# Mutating a nanobody against a rhodanese-like domain protein

The target is a rhodanese-like domain-containing protein from Myxococcota.

Target sequence: MRDLVHTYFHLPERLDRKTVRELKRRVRAGEVVLVDLRPAEEHAAGHPSGAIHAPADALDAHLDAIPADREVVAFCRGRFCVVAEEGTRRLREAGLSATNLGASPAHLMRFGYPAEAALRPARVTEASD

Starting nanobody, numbered sequentially along the chain: QVQLQESGGGLVQAGGSLRLSCAASGRTLIGWRMGWYRQAPGKERELVATIRGTVYIKYADSVRGRFTIARDNAKNTVYLQMNSLNPEDTAVYYCNAGNRVYATGGFEDYWGQGTQVTVSS

Backbone model:
């Protein structure tokens, strides 16, 4: 019987600065797109530059924003976030070539990935009818 | 480019069934949104069903429970099984395939020439 812990730890290695530099290069070259599965408020407050927002709880409604002919690297809040693994699986079910980043966007940005924020989307939900 | 070829239309009695097929050529459309639209004489083209991958499916309310969309990626083909047809389903049915273009950020789509479905009472 195979060890479940051994199977679990076949997930991607933890990020380091070299890996982040390579991811940055691949995104800039148009080989990979980043997909942010977090809620809209978290995306708006700050995310890796150029990440496409497709929140996991409304993934179906955002699939048209994701190019089908690029590798997708999806992320949520961290390495053990079940939302990130489930969201990645759902992206694959949609026919996309998707991989779970396995790290938080804060971790990615701490290792040199440029950050971006949307200053106004959160104001849409305030009571200013 | 992408070419879409519909087949399976025709004349059928009310209560009957038809199965439409749309074969895509030119490119493999894995991950693309594919679907069926229809246009009756004097009306706007309307959504019937869409599918992305094999599990992300939407139906128009007027066909929910009667029509089933399915996809065979190995054959680059999408199907529409139409059951319990009524005369209001009479229309030209169009296949559509669409994808987000990374380089421009725009959305491209392609349409078939259409296949006539006529439901007689």
């Amino acid at each position: 019987m195979r060890d479940l812990v051994h199977t679990y730890f076949h997930l991607p290695e933890r990020l380091d600065r070299k890996t982040v530099r390579e991811l940055k290069r691949r995104v800039r070259a148009g080989e990979v797109v980043l997909v942010d599965l977090r809620p809209a408020e978290e995306h708006a407050a700050g995310h890796p530059s150029g990440a496409i927002h497709a929140p996991a709880d409304a993934l179906d409604a955002h699939l048209d924003a994701i190019p089908a002919d690029r590798e997708v690297v999806a992320f949520c809040r961290g390495r053990f976030c079940v939302v990130a693994e489930e969201g990645t699986r759902r992206l694959r079910e949609a026919g996309l070539s998707a991989t779970n980043l396995g790290a938080s966007p804060a971790h990615l940005m701490r290792f040199g990935y440029p950050a971006e924020a949307a200053l106004r989307p959160a104001r849409v939900t305030e009571a200013s009818d | 480019q992408v070419q879409l070829q519909e087949s399976g239309g025709g004349l059928v009695q009310a209560g009957g069934s038809l199965r439409l097929s749309c074969a895509a050529s030119g490119r493999t459309l894995i991950g693309w949104r594919m679907g069926w639209y229809r246009q009756a004489p004097g009306k706007e083209r309307e959504l019937v069903a869409t599918i992305r991958g094999t599990v992300y499916i939407k139906y128009a309310d007027s066909v929910r429970g009667r029509f089933t969309i399915a996809r065979d990626n190995a054959k680059n083909t999408v199907y529409l099984q139409m059951n319990s047809l009524n005369p209001e389903d009479t229309a030209v049915y169009y296949c559509n395939a669409g994808n987000r273009v990374y380089a421009t950020g725009g959305f491209e789509d392609y349409w078939g020439q259409g296949t006539q479905v006529t439901v007689s009472s």

All structures and binding outcomes here come from prediction rather than experiment.

## 1. What does R33T/R100V/Y102P do to the starting nanobody?

The mutant is a poorer predicted binder, so the starting design remains the incumbent. In CDR1, R33T gives up a salt bridge to target D64. In CDR3, R100V loses a hydrogen bond to the D64 backbone and contact with target I66 and P67, while P102 reaches target P67 and R70 but no longer G30 or V33. Binder R52 also loses its salt bridge to D64. Any of these losses could contribute.

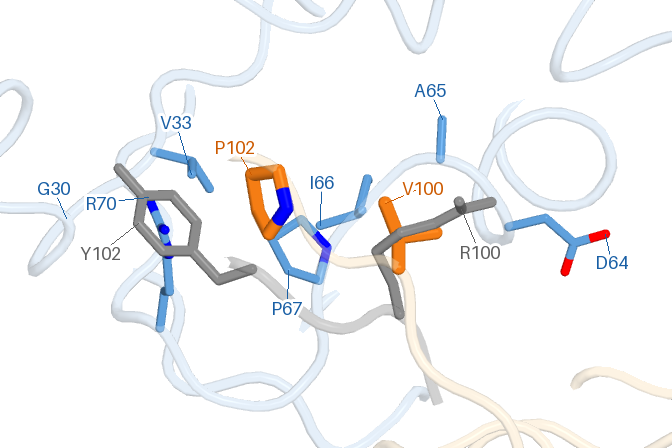
R100V and Y102P near target G30, V33, D64, P67 and R70, with old side chains gray, new ones orange and target residues blue. Each close-up shows one of several predicted models, with close polar atoms joined by dashes; the text follows the consensus of the predictions, so the two can differ.

## 2. How does Y56F/N99R fare?

Y56F/N99R ranks higher and becomes the incumbent. Without its hydroxyl, CDR2 residue 56 loses a hydrogen bond to the backbone of target R90, but the ring still lies against the target's helical residues D60, L63, R90 and A94. In CDR3, R99 rests against target A68, where asparagine made a hydrogen bond. Binder R100 and Y102 gain backbone hydrogen bonds to target A68 and D69, respectively. A better-seated CDR3 may explain the gain, though neither mutation is isolated.

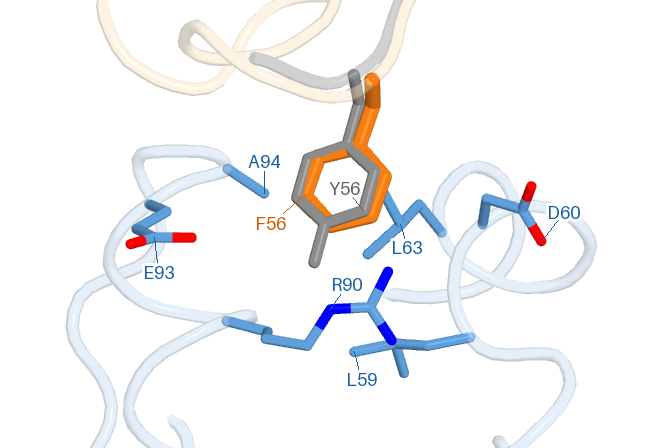
Y56F among target D60, L63, R90, E93 and A94.

## 3. What happens with R99N/Y102E/F107T?

Predicted affinity is far lower, and the incumbent stays. N99 recovers its hydrogen bond to target A68, but E102 only grazes target P67 and R70, where tyrosine covered these along with G30 and V33. T107 loses the contact that F107 made with target D64. Replacing two CDR3 rings with smaller polar groups probably removes useful packing, although the cost cannot be divided among the mutations.

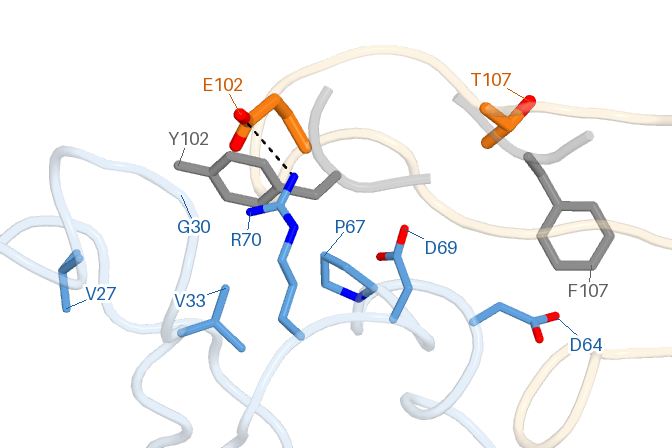
Y102E and F107T with target G30, V33, D64, P67 and R70.

## 4. What is the effect of Y102R alone?

Y102R is expected to make a much weaker binder and is dropped. The nanobody docks differently, and R102 has no lasting contact with the target. The tyrosine had lain against target G30, V33, P67 and R70, with a backbone hydrogen bond to D69. A flexible, positive side chain seems a poor substitute for a ring on this largely nonpolar patch, especially beside the target's own arginine.

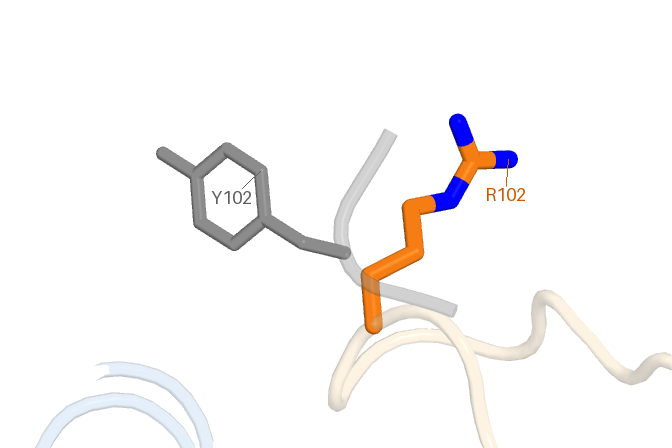
Y102R, with the old binder laid onto the new pose and no target residue close enough to draw.

## 5. How does G31F/G53S/Y102F compare?

It ranks far lower than the incumbent and is set aside, for reasons the contacts leave unclear. F102 keeps the tyrosine's partners, F31 in CDR1 settles against target A94 and G95, and S53 in CDR2 hydrogen-bonds to the backbone of target E93. Binder R100 does lose its packing against target D64. The glycines may permit loop shapes that larger residues resist, or the tyrosine hydroxyl may matter.

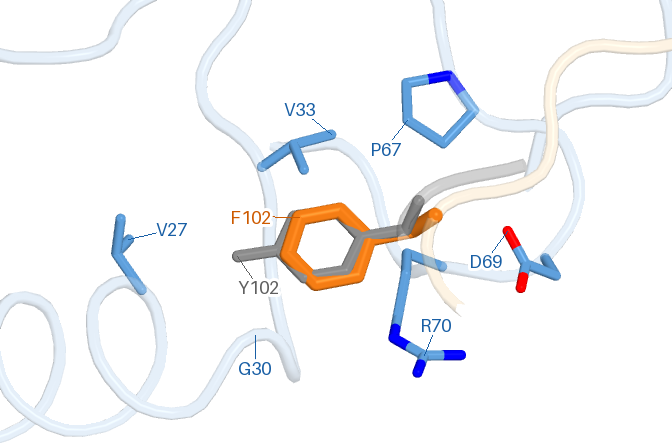
Y102F beside target G30, V33, P67, D69 and R70.

## 6. What comes of F56W/R99P?

The pair is predicted to impair binding severely and is not kept. The mutant cannot be placed reliably on the target, so its contacts are unknown. Tryptophan may be too bulky for the space that F56 fills among target D60, L63, R90 and A94. Alternatively, proline may distort CDR3 where R99 meets target A68.

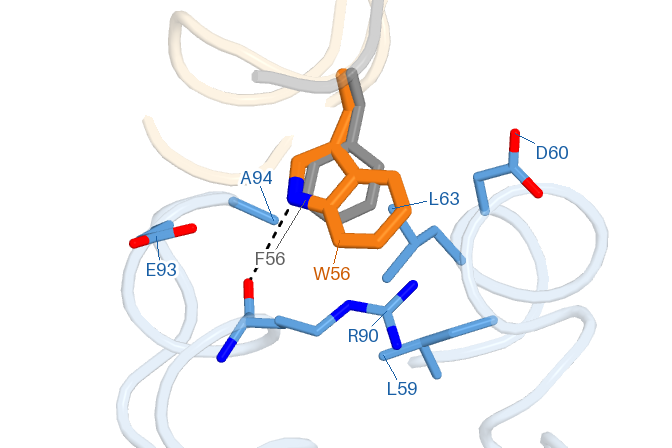
F56W with target L59, D60, L63, R90, E93 and A94.

## 7. What does R52K change?

R52K gives a far poorer predicted binder, so arginine stays. In the incumbent, this CDR2 residue forms a salt bridge with target D64 and lies against L63 and A94. With lysine, no dependable binding arrangement emerges. Since the charge is preserved, the site probably relies on arginine's reach or its flat guanidinium group, which can pack and donate hydrogen bonds at once.

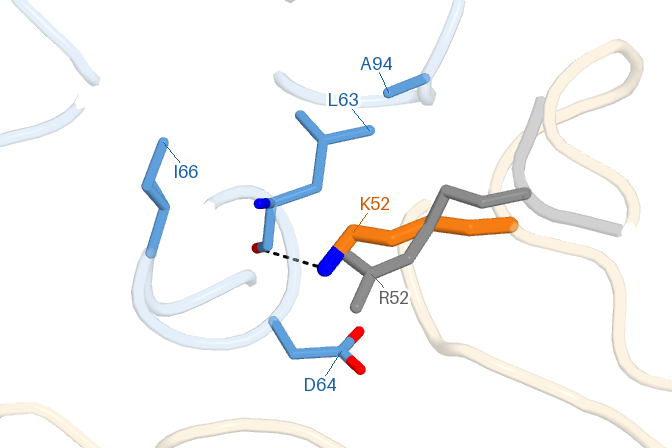
R52K near target L63, D64, I66 and A94.

## 8. Where does F56G rank?

F56G ranks lower, leaving the incumbent in place. Phenylalanine spans target D60, L63, R90 and A94, whereas glycine merely brushes D60. Binder R100 also stops packing against target D64. The ring appears to earn its place by covering nonpolar surface on these helices, though the nanobody can still be docked without it.

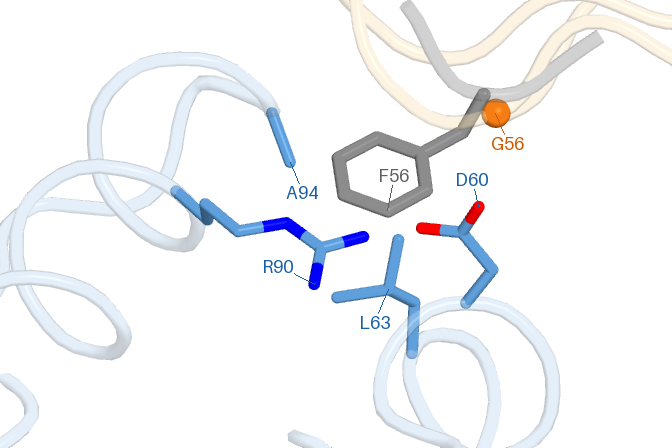
F56G beside target D60, L63, R90 and A94.

## 9. How does I30T/Y102R/F107T affect the design?

This mutant has much lower predicted affinity and is discarded. It has no trustworthy docked structure. All three mutations put polar side chains at packing sites: binder I30 met target G95, Y102 covered the patch around target V33 and P67, and F107 met target D64. Y102R was very costly alone and could account for the result, so little can be concluded about the threonines.

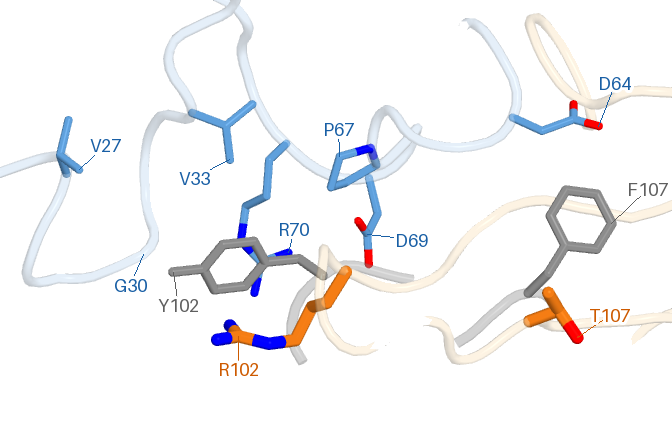
Y102R and F107T laid onto the earlier design's pose, with target G30, V33, D64, P67 and R70.

## 10. What happens with G98W?

G98W is predicted to improve binding and is carried forward. The CDR3 glycine had no consistent target contact, while tryptophan reaches target D64. Binder R100 and F107 cease packing against that aspartate, and binder A103 gains a backbone hydrogen bond to target D69. The broad indole ring may cover D64 more effectively, perhaps shielding its salt bridges with binder R33 and R52 from water.

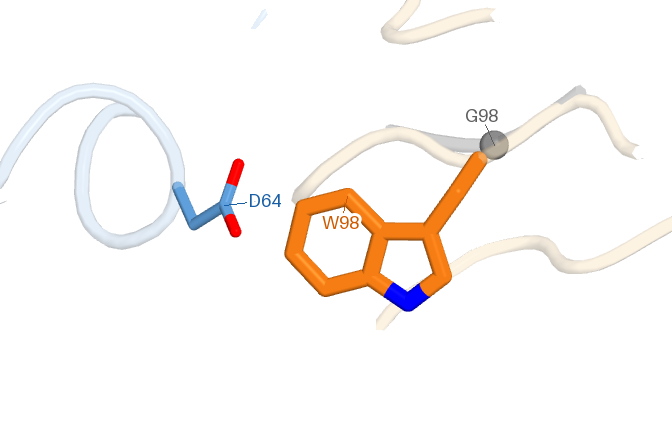
G98W next to target D64.

## 11. How does R33Y/R52K/F56W fare?

It is expected to be a far weaker binder, and the incumbent holds. No reliable complex is obtained. The mutations replace both arginines that pair with target D64 and enlarge the ring lying against target L63, R90 and A94. R52K alone was already enough to unsettle docking, so the separate effects of R33Y and F56W remain unknown.

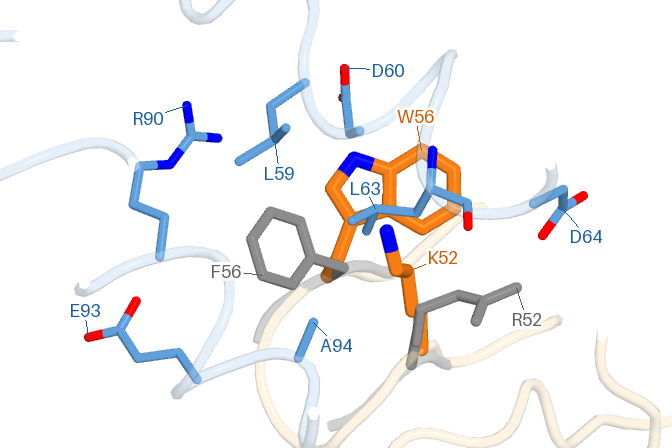
F56W and R52K laid onto the earlier design's pose, near target D60, L63, D64, R90 and A94.

## 12. What is the effect of F56L?

Predicted affinity is lower with F56L, so phenylalanine is retained. Leucine keeps contact with target R90, E93 and A94 but loses D60 and L63. A new contact between binder V101 and target D69 does not make up the difference. Together with F56G, this suggests that position 56 needs enough reach to bridge both helical stretches, beyond simply being hydrophobic.

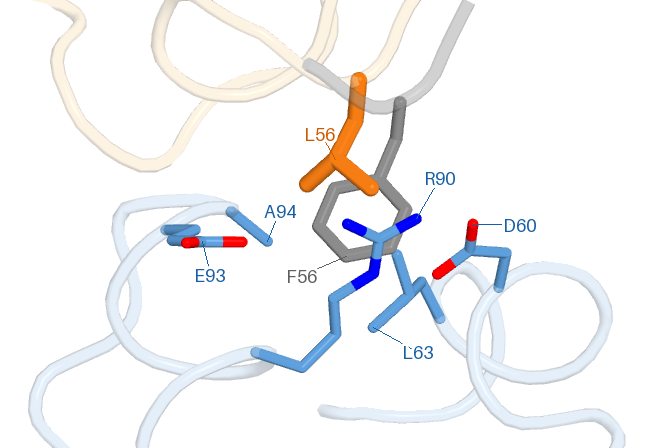
F56L among target D60, L63, R90, E93 and A94.

## 13. What does R52L do?

R52L ranks far lower and is rejected. Leucine cannot reproduce arginine's salt bridge to target D64, and the docking is too uncertain to say whether contact with target L63 and A94 survives. Neither lysine's charge nor leucine's nonpolar bulk is enough, which suggests that the site needs arginine's charge and shape together.

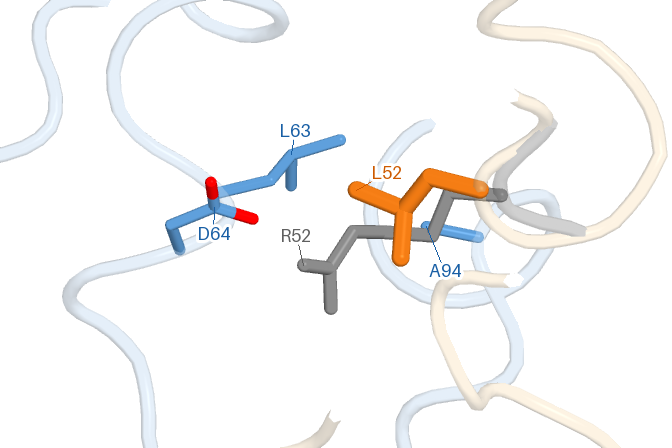
R52L laid onto the earlier design's pose, with target L63, D64 and A94.

## 14. How does M34I/V55T/T104D compare?

This mutant is a better predicted binder and takes over as incumbent. In CDR2, V55 simply rested against target E93, whereas the similarly sized threonine hydrogen-bonds to it. Binder V101 gains contact with target D69, while F56 loses its packing on E93 and A103 its bond to D69. The T55 bond is a plausible source of the gain. Binder positions 34 and 104 make no sustained target contact before or after, but they could act indirectly.

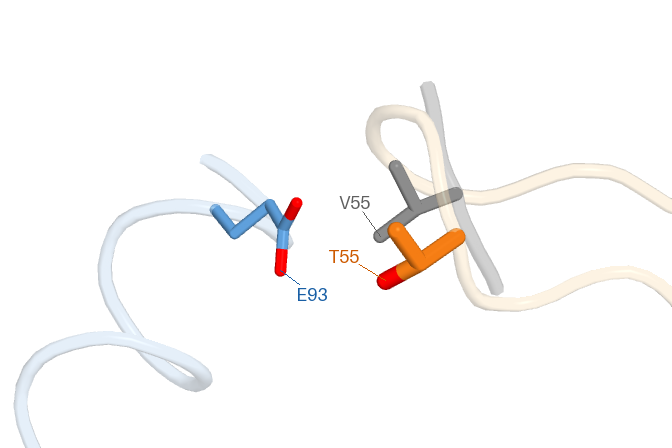
V55T beside target E93.

## 15. What comes of G31A?

G31A is predicted to impair binding and is not adopted. The CDR1 glycine sits at the fringe of target A68, A94 and G95, and alanine makes firmer contact with G95. Binder F56 and R99 gain contacts, but Y102 loses its hold on target G30, V33 and P67. Even a methyl group may crowd this close approach or restrict the loop's backbone.

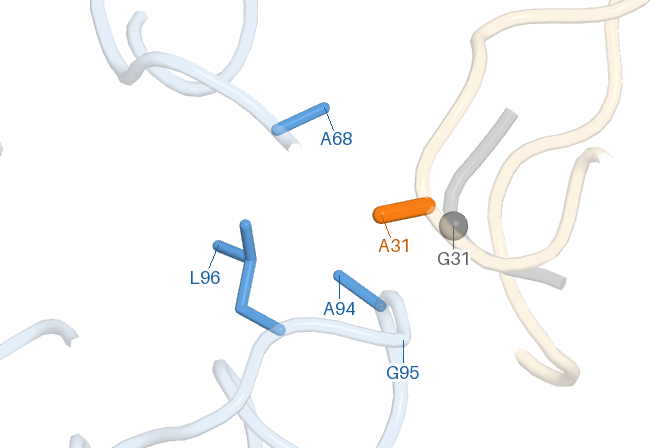
G31A near target A68, A94, G95 and L96.

## 16. Where does G31A/T54I rank?

The pair ranks lower than the incumbent, which stays. A31 again meets target G95, I54 in CDR2 adds a hydrogen bond between its backbone and that of target E93, and binder F56 regains contact with E93. These additions do not explain the decline. Binder Y102 keeps its contacts this time, so a preference for glycine at 31 is a likelier common cause than displacement of the tyrosine.

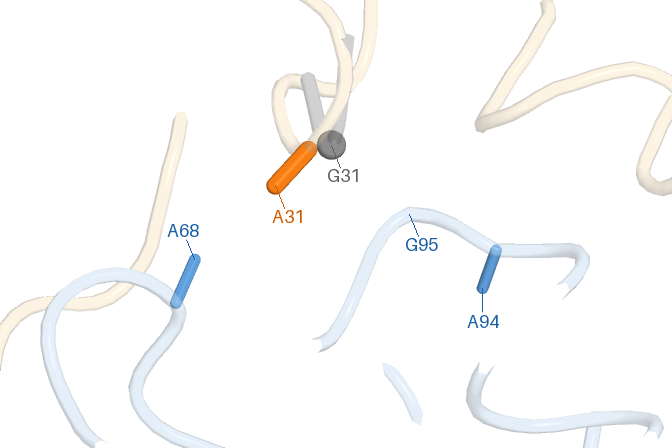
G31A with target A68, A94 and G95.

## 17. What does F107R change?

Predicted affinity is essentially unchanged by F107R, and the incumbent is kept. F107 stopped packing against target D64 when W98 arrived, and arginine finds no stable partner either. Other contacts appear, including a salt bridge from binder K58 to target D64, without a net benefit. In this setting, position 107 seems peripheral.

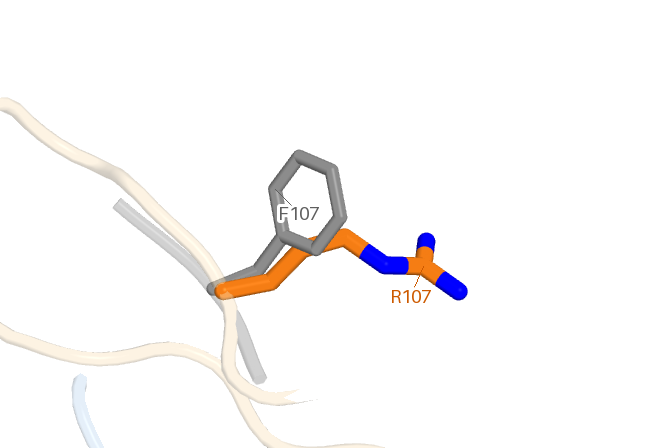
F107R, with no target residue near enough to draw.

## Which design ranks highest overall?

The best design carries M34I/V55T/Y56F/G98W/N99R/T104D. It is a far better predicted binder than the starting nanobody, and its interface is modelled with confidence.

Final sequence: QVQLQESGGGLVQAGGSLRLSCAASGRTLIGWRIGWYRQAPGKERELVATIRGTTFIKYADSVRGRFTIARDNAKNTVYLQMNSLNPEDTAVYYCNAWRRVYADGGFEDYWGQGTQVTVSS

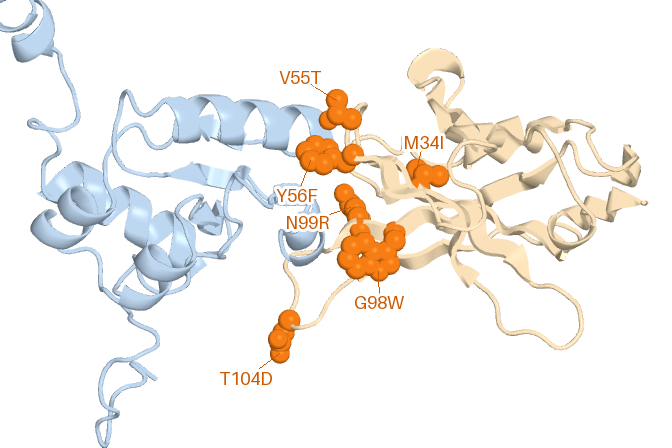
The whole final complex, with the target pale blue, the binder pale orange and side chains that differ from the start as orange spheres.

## What does this target want from a binder?

The predictions favor surrounding target D64 with salt bridges from binder R33 and R52, packing from W98 and a hydrogen bond from R100 to its backbone. Single mutations support arginine at 52 and tryptophan at 98, while R33 and R100 were changed only in combinations.

They also favor two aromatic anchors: phenylalanine at binder 56, spanning target D60, L63, R90 and A94, and tyrosine at binder 102, covering target G30, V33, P67 and R70. Binder residues 99 to 102 follow the target loop from I66 to R70, with backbone hydrogen bonds along the way. Arginine at 99 and a small hydrogen-bonding side chain at 55, facing target E93, both belong to higher-ranking mutants, though neither was tested alone.

The predictions disfavor lysine or leucine at binder 52, smaller nonaromatic residues at 56, charged residues at 102 and replacement of the glycine at 31. Extra contacts alone are an unreliable guide, since several mutants gain them and rank no higher.